Biochemist: The target is a DUF4258 domain-containing protein from Planctomycetota: MNLHDALIDWDEPDDENSNTGHIAEHGLTPDEVESALFDGDTTFDVSDSSGRPIAFGKTVTGRFIAIVFEVLNIADPLIVRPITAYEVSEPRK

The starting antibody Fv, numbered sequentially along each chain, is: VH: QVQLQESGAEVMKPGASVKISCKATGYTSRSSSMEWVKQRPGHGLEWIGEINLKNGNTYYNEKFKGKATFTADTSSNTAYMQLSSLTSEDSAVYYCARMSFINAYWGQGTTLTVSS VL: DIELTQSPATLSVTPGDSVSLSCRASQSISRMFHWYQQKSHESPRLLIKYATSLQSGIPSRFSGSGSGTDFTLSINSVETEDFGMYFCQQFLARPWTFGGGTKLEIK

Predicted structure:
Amino acid sequence: MNLHDALIDWDEPDDENSNTGHIAEHGLTPDEVESALFDGDTTFDVSDSSGRPIAFGKTVTGRFIAIVFEVLNIADPLIVRPITAYEVSEPRK
Amino acid sequence: QVQLQESGAEVMKPGASVKISCKATGYTSRSSSMEWVKQRPGHGLEWIGEINLKNGNTYYNEKFKGKATFTADTSSNTAYMQLSSLTSEDSAVYYCARMSFINAYWGQGTTLTVSS
Amino acid sequence: DIELTQSPATLSVTPGDSVSLSCRASQSISRMFHWYQQKSHESPRLLIKYATSLQSGIPSRFSGSGSGTDFTLSINSVETEDFGMYFCQQFLARPWTFGGGTKLEIK
């Protein structure tokens, strides 16, 4: 199950409380977040604190991250808005 | 449009093995997971597991570990499922599918009959 | 595993009736949920995606509602082409799971 060529809704970098700013506080870029969202091995859960969907995936830069997001549009194209993202420990296999 | 073509119906004896193929054609996404689903009358739909067609990673429903084995040929966009040690409980229609938040594409189904 | 419980198992109706099908999840799955239709001898067909969104090409008499644990598929004025099986599916966590199905049949 995947996000299948979703369009990602990013705020302008200059916007106060931008989602680009929130991920940058965790040392992440939009490209890294997108690479993890589209990865075929990415898994999903529901955020304990917000009830929003959360994705767990590996970036092309080799980081394992959690991404809290919302689905803005279900039509084709799918539109997804990242809320925040941060590096987490990869589960042991 | 994604199209999934499965191999033909199979009639097998108990204890045998069978390999079902699923070829994907049409456009490809950034994600290439293929799902496998079992359908028996009275038991509904059961997810067997998935394989990533690009890297070969597999995930199995615990119920089907040891029963099903997934492989893929990434150059031909073809997934395979082998079922081993067949019993009458394995008689079912088997689907390959590609699923996302907004789409689901299903193969036509492969009917497996296990009969002595 | 996340269990999906569909009810009723069978609905016998006359064309023109309006009906509702229920699916309940064993834990919150947010809107990570699809409805499928399956007619005899056919593959499943996506009806309602992400709990509430009508799939392209599906008649507007179909609608979905719910989030969390309780989900409903509604058919307003059933037509003869609607008879068949209806399945719910969750896609929050592996293993992906389906409901047991509801058979919609002519009375």

Structural biologist: Every structure and effect here comes from a computed model of the interface, not from measurement.

Biochemist: What does light-chain S30→W/F91→L do?

Structural biologist: Predicted affinity falls. S30 only grazes target V46 and G51, while F91 rests against target M1. The mutant has no reliable docking position, so crowding by tryptophan and loss of the ring beside M1 are both just possibilities.

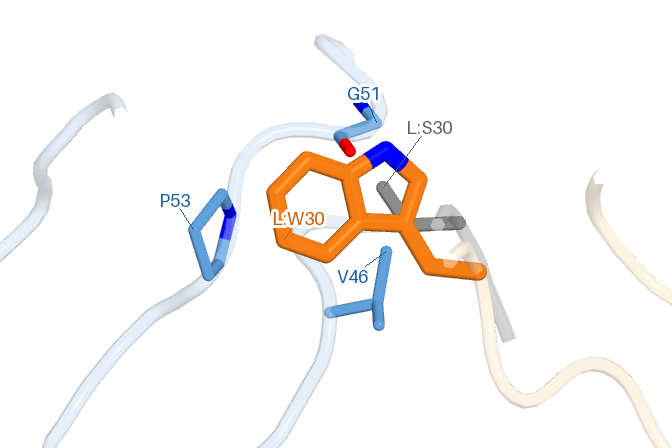
Light-chain S30→W near target V46, G51 and P53, with the old side chain gray, the new one orange and target residues blue. These views use one predicted model apiece and draw its polar contacts as dashes; a bond that most other predictions lack is treated as absent in the text.

Biochemist: And light-chain Y50→H/F91→M?

Structural biologist: It is predicted to bind worse, so the starting design remains the baseline. Y50 lies against target V71 and I74, a greasy patch that may suit a smaller, more polar histidine less well. The ring at 91 goes too, and the new contacts are uncertain.

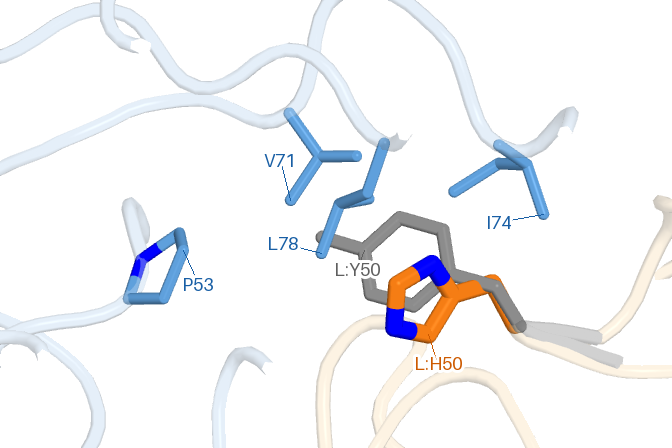
Light-chain Y50→H, laid onto the baseline pose, with target P53, V71, I74 and L78.

Biochemist: What about heavy-chain S33→N/N55→S?

Structural biologist: That is predicted to boost binding and becomes the baseline. In CDR-H1, serine hardly reaches target G40, whereas the longer asparagine nestles against it and hydrogen-bonds to its backbone. This plausibly outweighs the bond to target D41 lost at position 55.

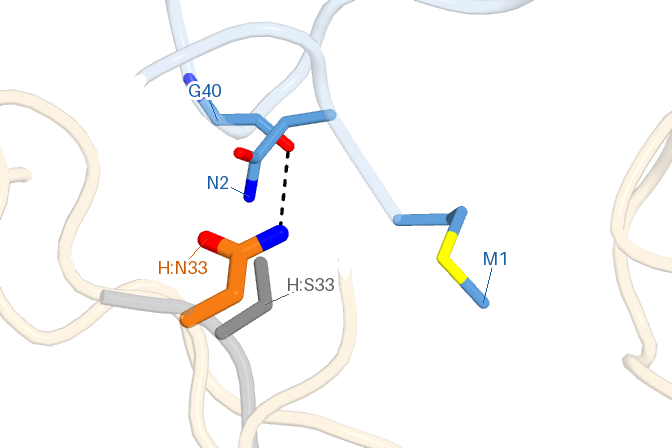
Heavy-chain S33→N with target M1, N2 and G40.

Biochemist: From there, heavy-chain S55→Y with light-chain L92→V?

Structural biologist: Predicted affinity falls sharply. Tyrosine adds bulk beside target D41, and valine shortens a CDR-L3 side chain that spans target F44, D45 and V46. The model finds no convincing placement, and either change could be responsible.

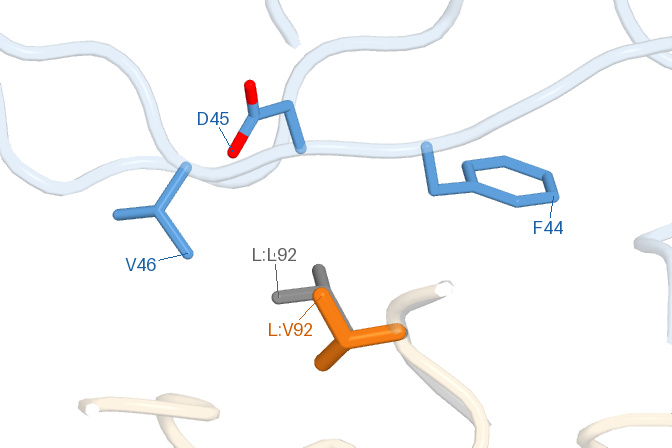
Light-chain L92→V, laid onto the baseline pose, with target F44, D45 and V46.

Biochemist: Heavy-chain S31→A with light-chain Y50→T?

Structural biologist: The pair is expected to hurt badly. S31 touches target H4 and hydrogen-bonds to target N2, and alanine lacks its hydroxyl. Threonine offers far less surface than tyrosine to target V71 and I74. Where this mutant would sit is unclear.

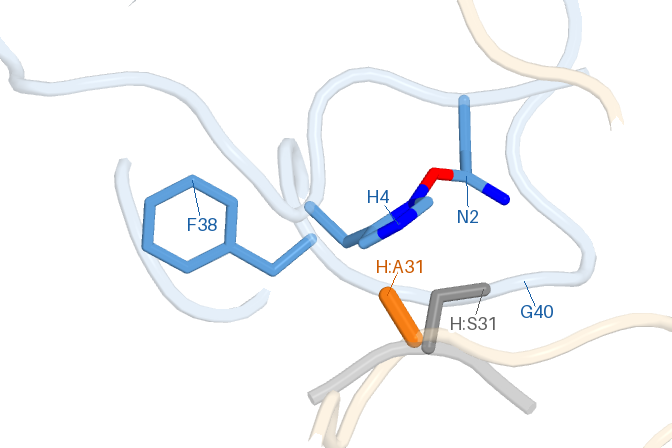
Heavy-chain S31→A, laid onto the baseline pose, with target N2, H4, F38 and G40.

Biochemist: How does heavy-chain S29→F/N33→Y fare?

Structural biologist: It is predicted to bind much worse. Large rings replace S29, which touches target H4, and N33, which bonds to the target G40 backbone. Two rings may be too much for this loop, but there is no trustworthy pose to confirm it.

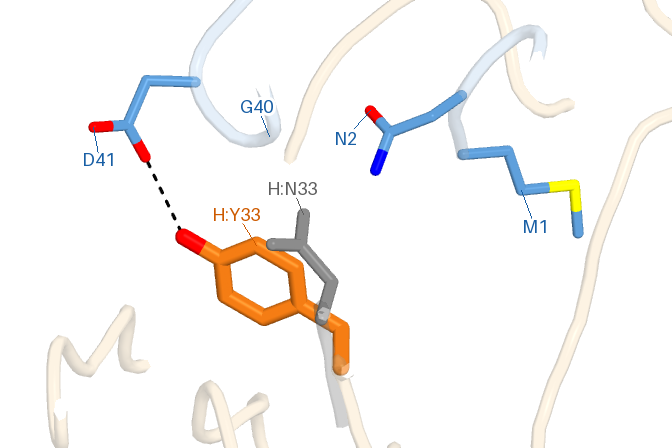
Heavy-chain N33→Y with target M1, N2, G40 and D41.

Biochemist: And light-chain M32→F/W96→Y?

Structural biologist: Predicted affinity rises, and both changes carry forward. F32 keeps methionine's contacts with target F44 and P53, partners that generally suit an aromatic ring. Y96 still lies against target M1 and adds a hydrogen bond to its backbone. Either could contribute, despite heavy-chain I102 losing touch with target D76.

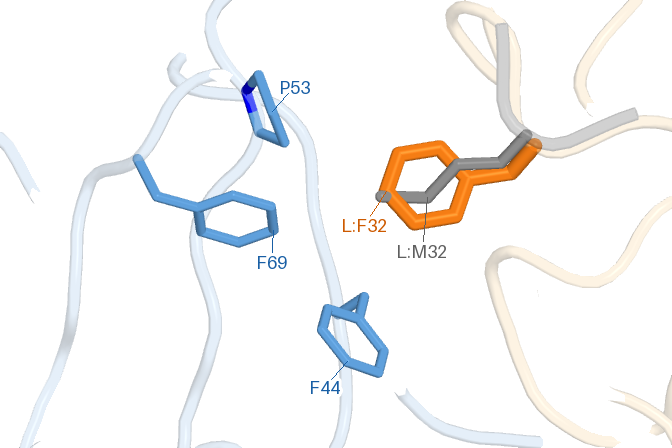
Light-chain M32→F with target F44, P53 and F69.

Biochemist: What happens with heavy-chain N33→F and light-chain R94→F?

Structural biologist: They are predicted to be harmless but no help, so the baseline stays. Both original residues hydrogen-bond to the target G40 backbone. Without them the binder shifts: F33 settles against target N2 and H4, F94 brushes target M1 and N2, and heavy-chain E50 trades its bond to M1 for one to N2. The new contacts seem to offset the losses.

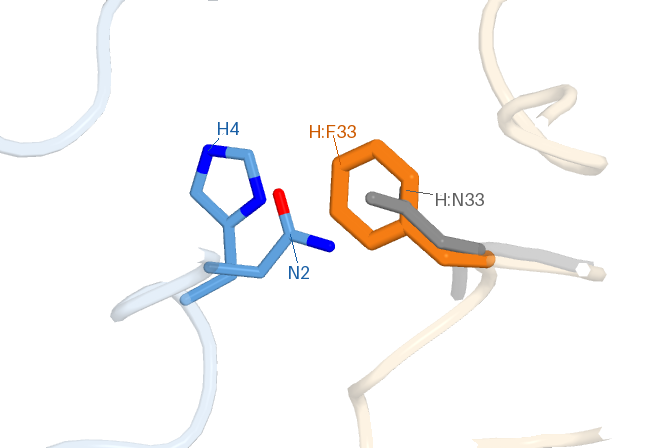
Heavy-chain N33→F, with the old binder laid onto the new pose, beside target N2 and H4.

Biochemist: Light-chain S30→N/S53→A?

Structural biologist: This is expected to help, and it becomes the baseline. N30 in CDR-L1 hydrogen-bonds to the backbone of target G51, which serine only skims. A53 keeps the contact with target I74, where a hydroxyl seems unnecessary. The new bond is a plausible reason, though heavy-chain S31 loses one to target N2.

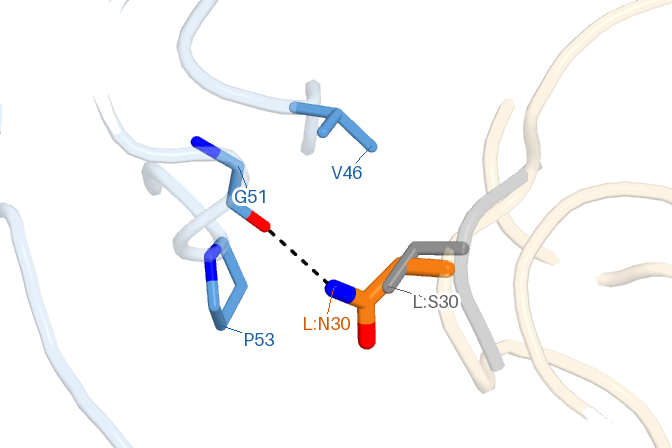
Light-chain S30→N with target V46, G51 and P53.

Biochemist: What about heavy-chain N52→H with light-chain N30→S?

Structural biologist: That is predicted to diminish binding. H52 bonds to the target G40 backbone but gives up asparagine's bond to target D41, and heavy-chain N33 loses its own hold on G40. S30 touches target V46 but no longer bonds to G51. The cost may come from either chain.

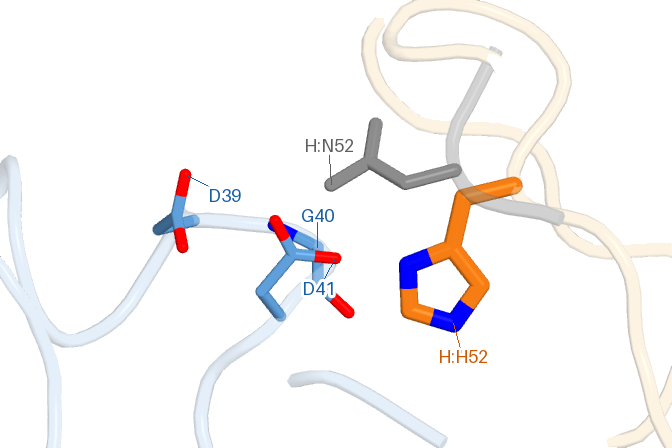
Heavy-chain N52→H with target D39, G40 and D41.

Biochemist: Heavy-chain E50→D with light-chain F32→G?

Structural biologist: Predicted affinity falls steeply. The shorter aspartate loses glutamate's bond to the target M1 backbone, and glycine has no side chain to cover target F44 and P53. Heavy-chain Y59 and light-chain R94 also lose their bonds to target D41 and G40, respectively. Gains elsewhere apparently cannot compensate.

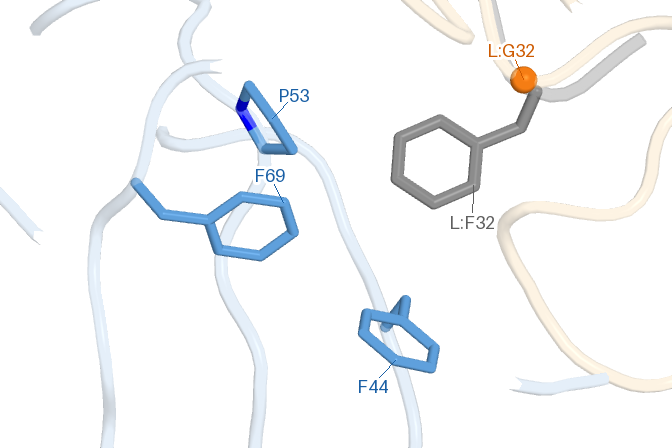
Light-chain F32→G with target F44, P53 and F69.

Biochemist: And heavy-chain Y27→N with light-chain L92→V?

Structural biologist: The combination is predicted to be harmful. Neither residue at 27 touches the target consistently. V92 keeps target F44 and D45 but falls short of V46, and heavy-chain E50 loses its bond to target M1. Leucine's reach probably matters, though an indirect effect from position 27 is possible.

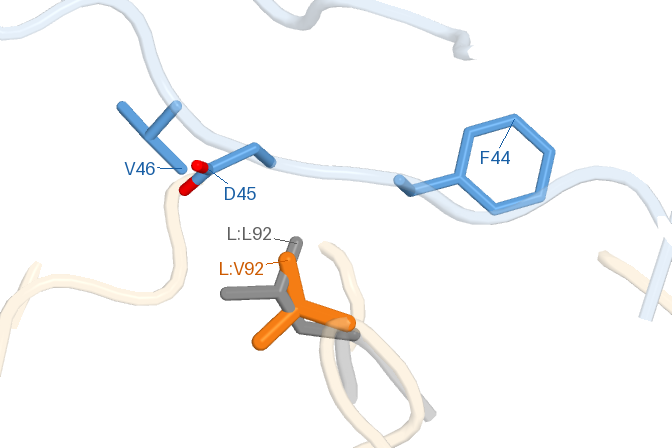
Light-chain L92→V with target F44, D45 and V46.

Biochemist: What does heavy-chain R30→T/S31→N do?

Structural biologist: It is predicted to bind better and becomes the baseline. R30 bonds to the backbone at target H4 and A6 and leans on F38, while S31 bonds to the backbone at target F38 and G40. Afterward, T30 makes no lasting contact and N31 simply rests on H4. Heavy-chain E50 also loses its bond to target M1, so these contacts don't explain the gain.

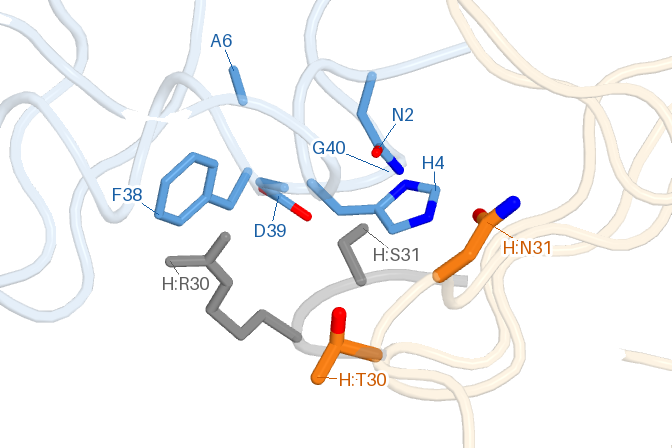
Heavy-chain R30→T/S31→N with target N2, H4, A6, F38, D39 and G40.

Biochemist: Heavy-chain S32→Y/S100→T?

Structural biologist: These are predicted to diminish binding greatly. S100 in CDR-H3 hydrogen-bonds to target D5. Threonine keeps a hydroxyl yet loses that bond, perhaps because its methyl alters the fit. Y32, like serine, makes only glancing contact, and heavy-chain N52 loses a bond to target D39.

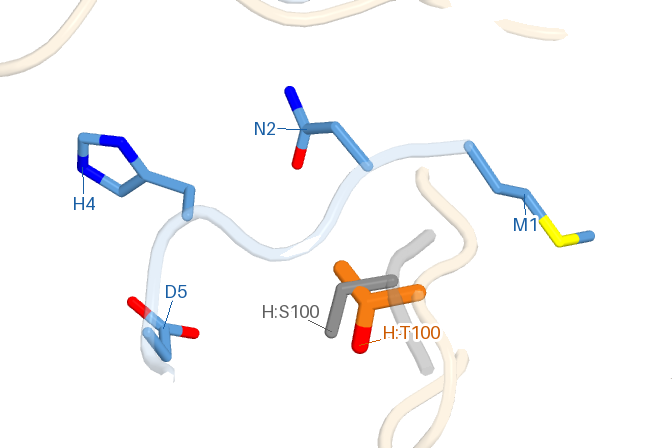
Heavy-chain S100→T with target M1, N2, H4 and D5.

Biochemist: And heavy-chain E50→V with light-chain L92→P?

Structural biologist: Predicted affinity falls a long way. E50 scarcely touches target M1 in this baseline, and valine makes no stable contact. P92 keeps target F44 and picks up M1, but abandons D45 and V46. Heavy-chain N52 and Y59 lose their bonds to target D39 and D41, suggesting a wider disturbance.

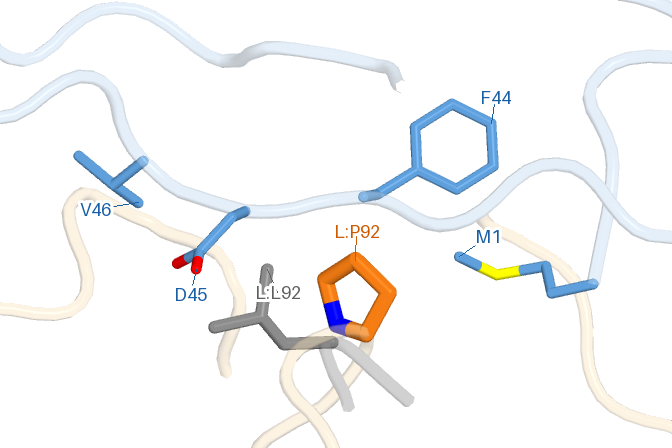
Light-chain L92→P with target M1, F44, D45 and V46.

Biochemist: Which design comes out best overall?

Structural biologist: The one with heavy-chain R30→T/S31→N/S33→N/N55→S and light-chain S30→N/M32→F/S53→A/W96→Y. It has a confidently modelled interface and is predicted to bind far better than the start: VH: QVQLQESGAEVMKPGASVKISCKATGYTSTNSNMEWVKQRPGHGLEWIGEINLKSGNTYYNEKFKGKATFTADTSSNTAYMQLSSLTSEDSAVYYCARMSFINAYWGQGTTLTVSS VL: DIELTQSPATLSVTPGDSVSLSCRASQSINRFFHWYQQKSHESPRLLIKYATALQSGIPSRFSGSGSGTDFTLSINSVETEDFGMYFCQQFLARPYTFGGGTKLEIK

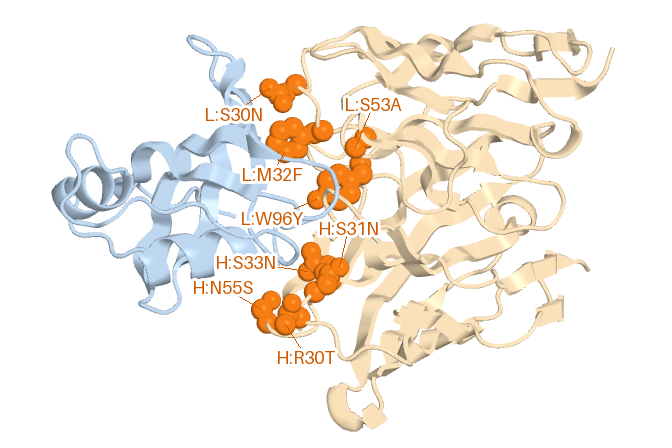
The whole final complex, with the target pale blue, the binder pale orange and side chains that differ from the start as orange spheres.

Biochemist: So what does this target want from a binder?

Structural biologist: The predictions favor hydrogen-bonding side chains at its acidic loops. Heavy-chain N52, S55, N57 and Y59 surround target D41, with N52 also reaching D39, while heavy-chain S100 and N103 bond to target D5. Exposed target backbone suits polar partners too: heavy-chain N33 and light-chain R94 at G40, light-chain N30 at G51, and light-chain Y96 at M1.

The nonpolar patches favor rings and long hydrophobic side chains. Light-chain F32 and L92 and heavy-chain F101 cover target F44. Light-chain Y50 and heavy-chain I102 meet target I74, and light-chain F91 and heavy-chain M99 lie against target M1.

The changes come in pairs, so individual effects remain inferences. Still, the predictions argue against shrinking light-chain F32, Y50 or L92, replacing light-chain F91, or disturbing the hydrogen bonds to target D5, D39 and D41.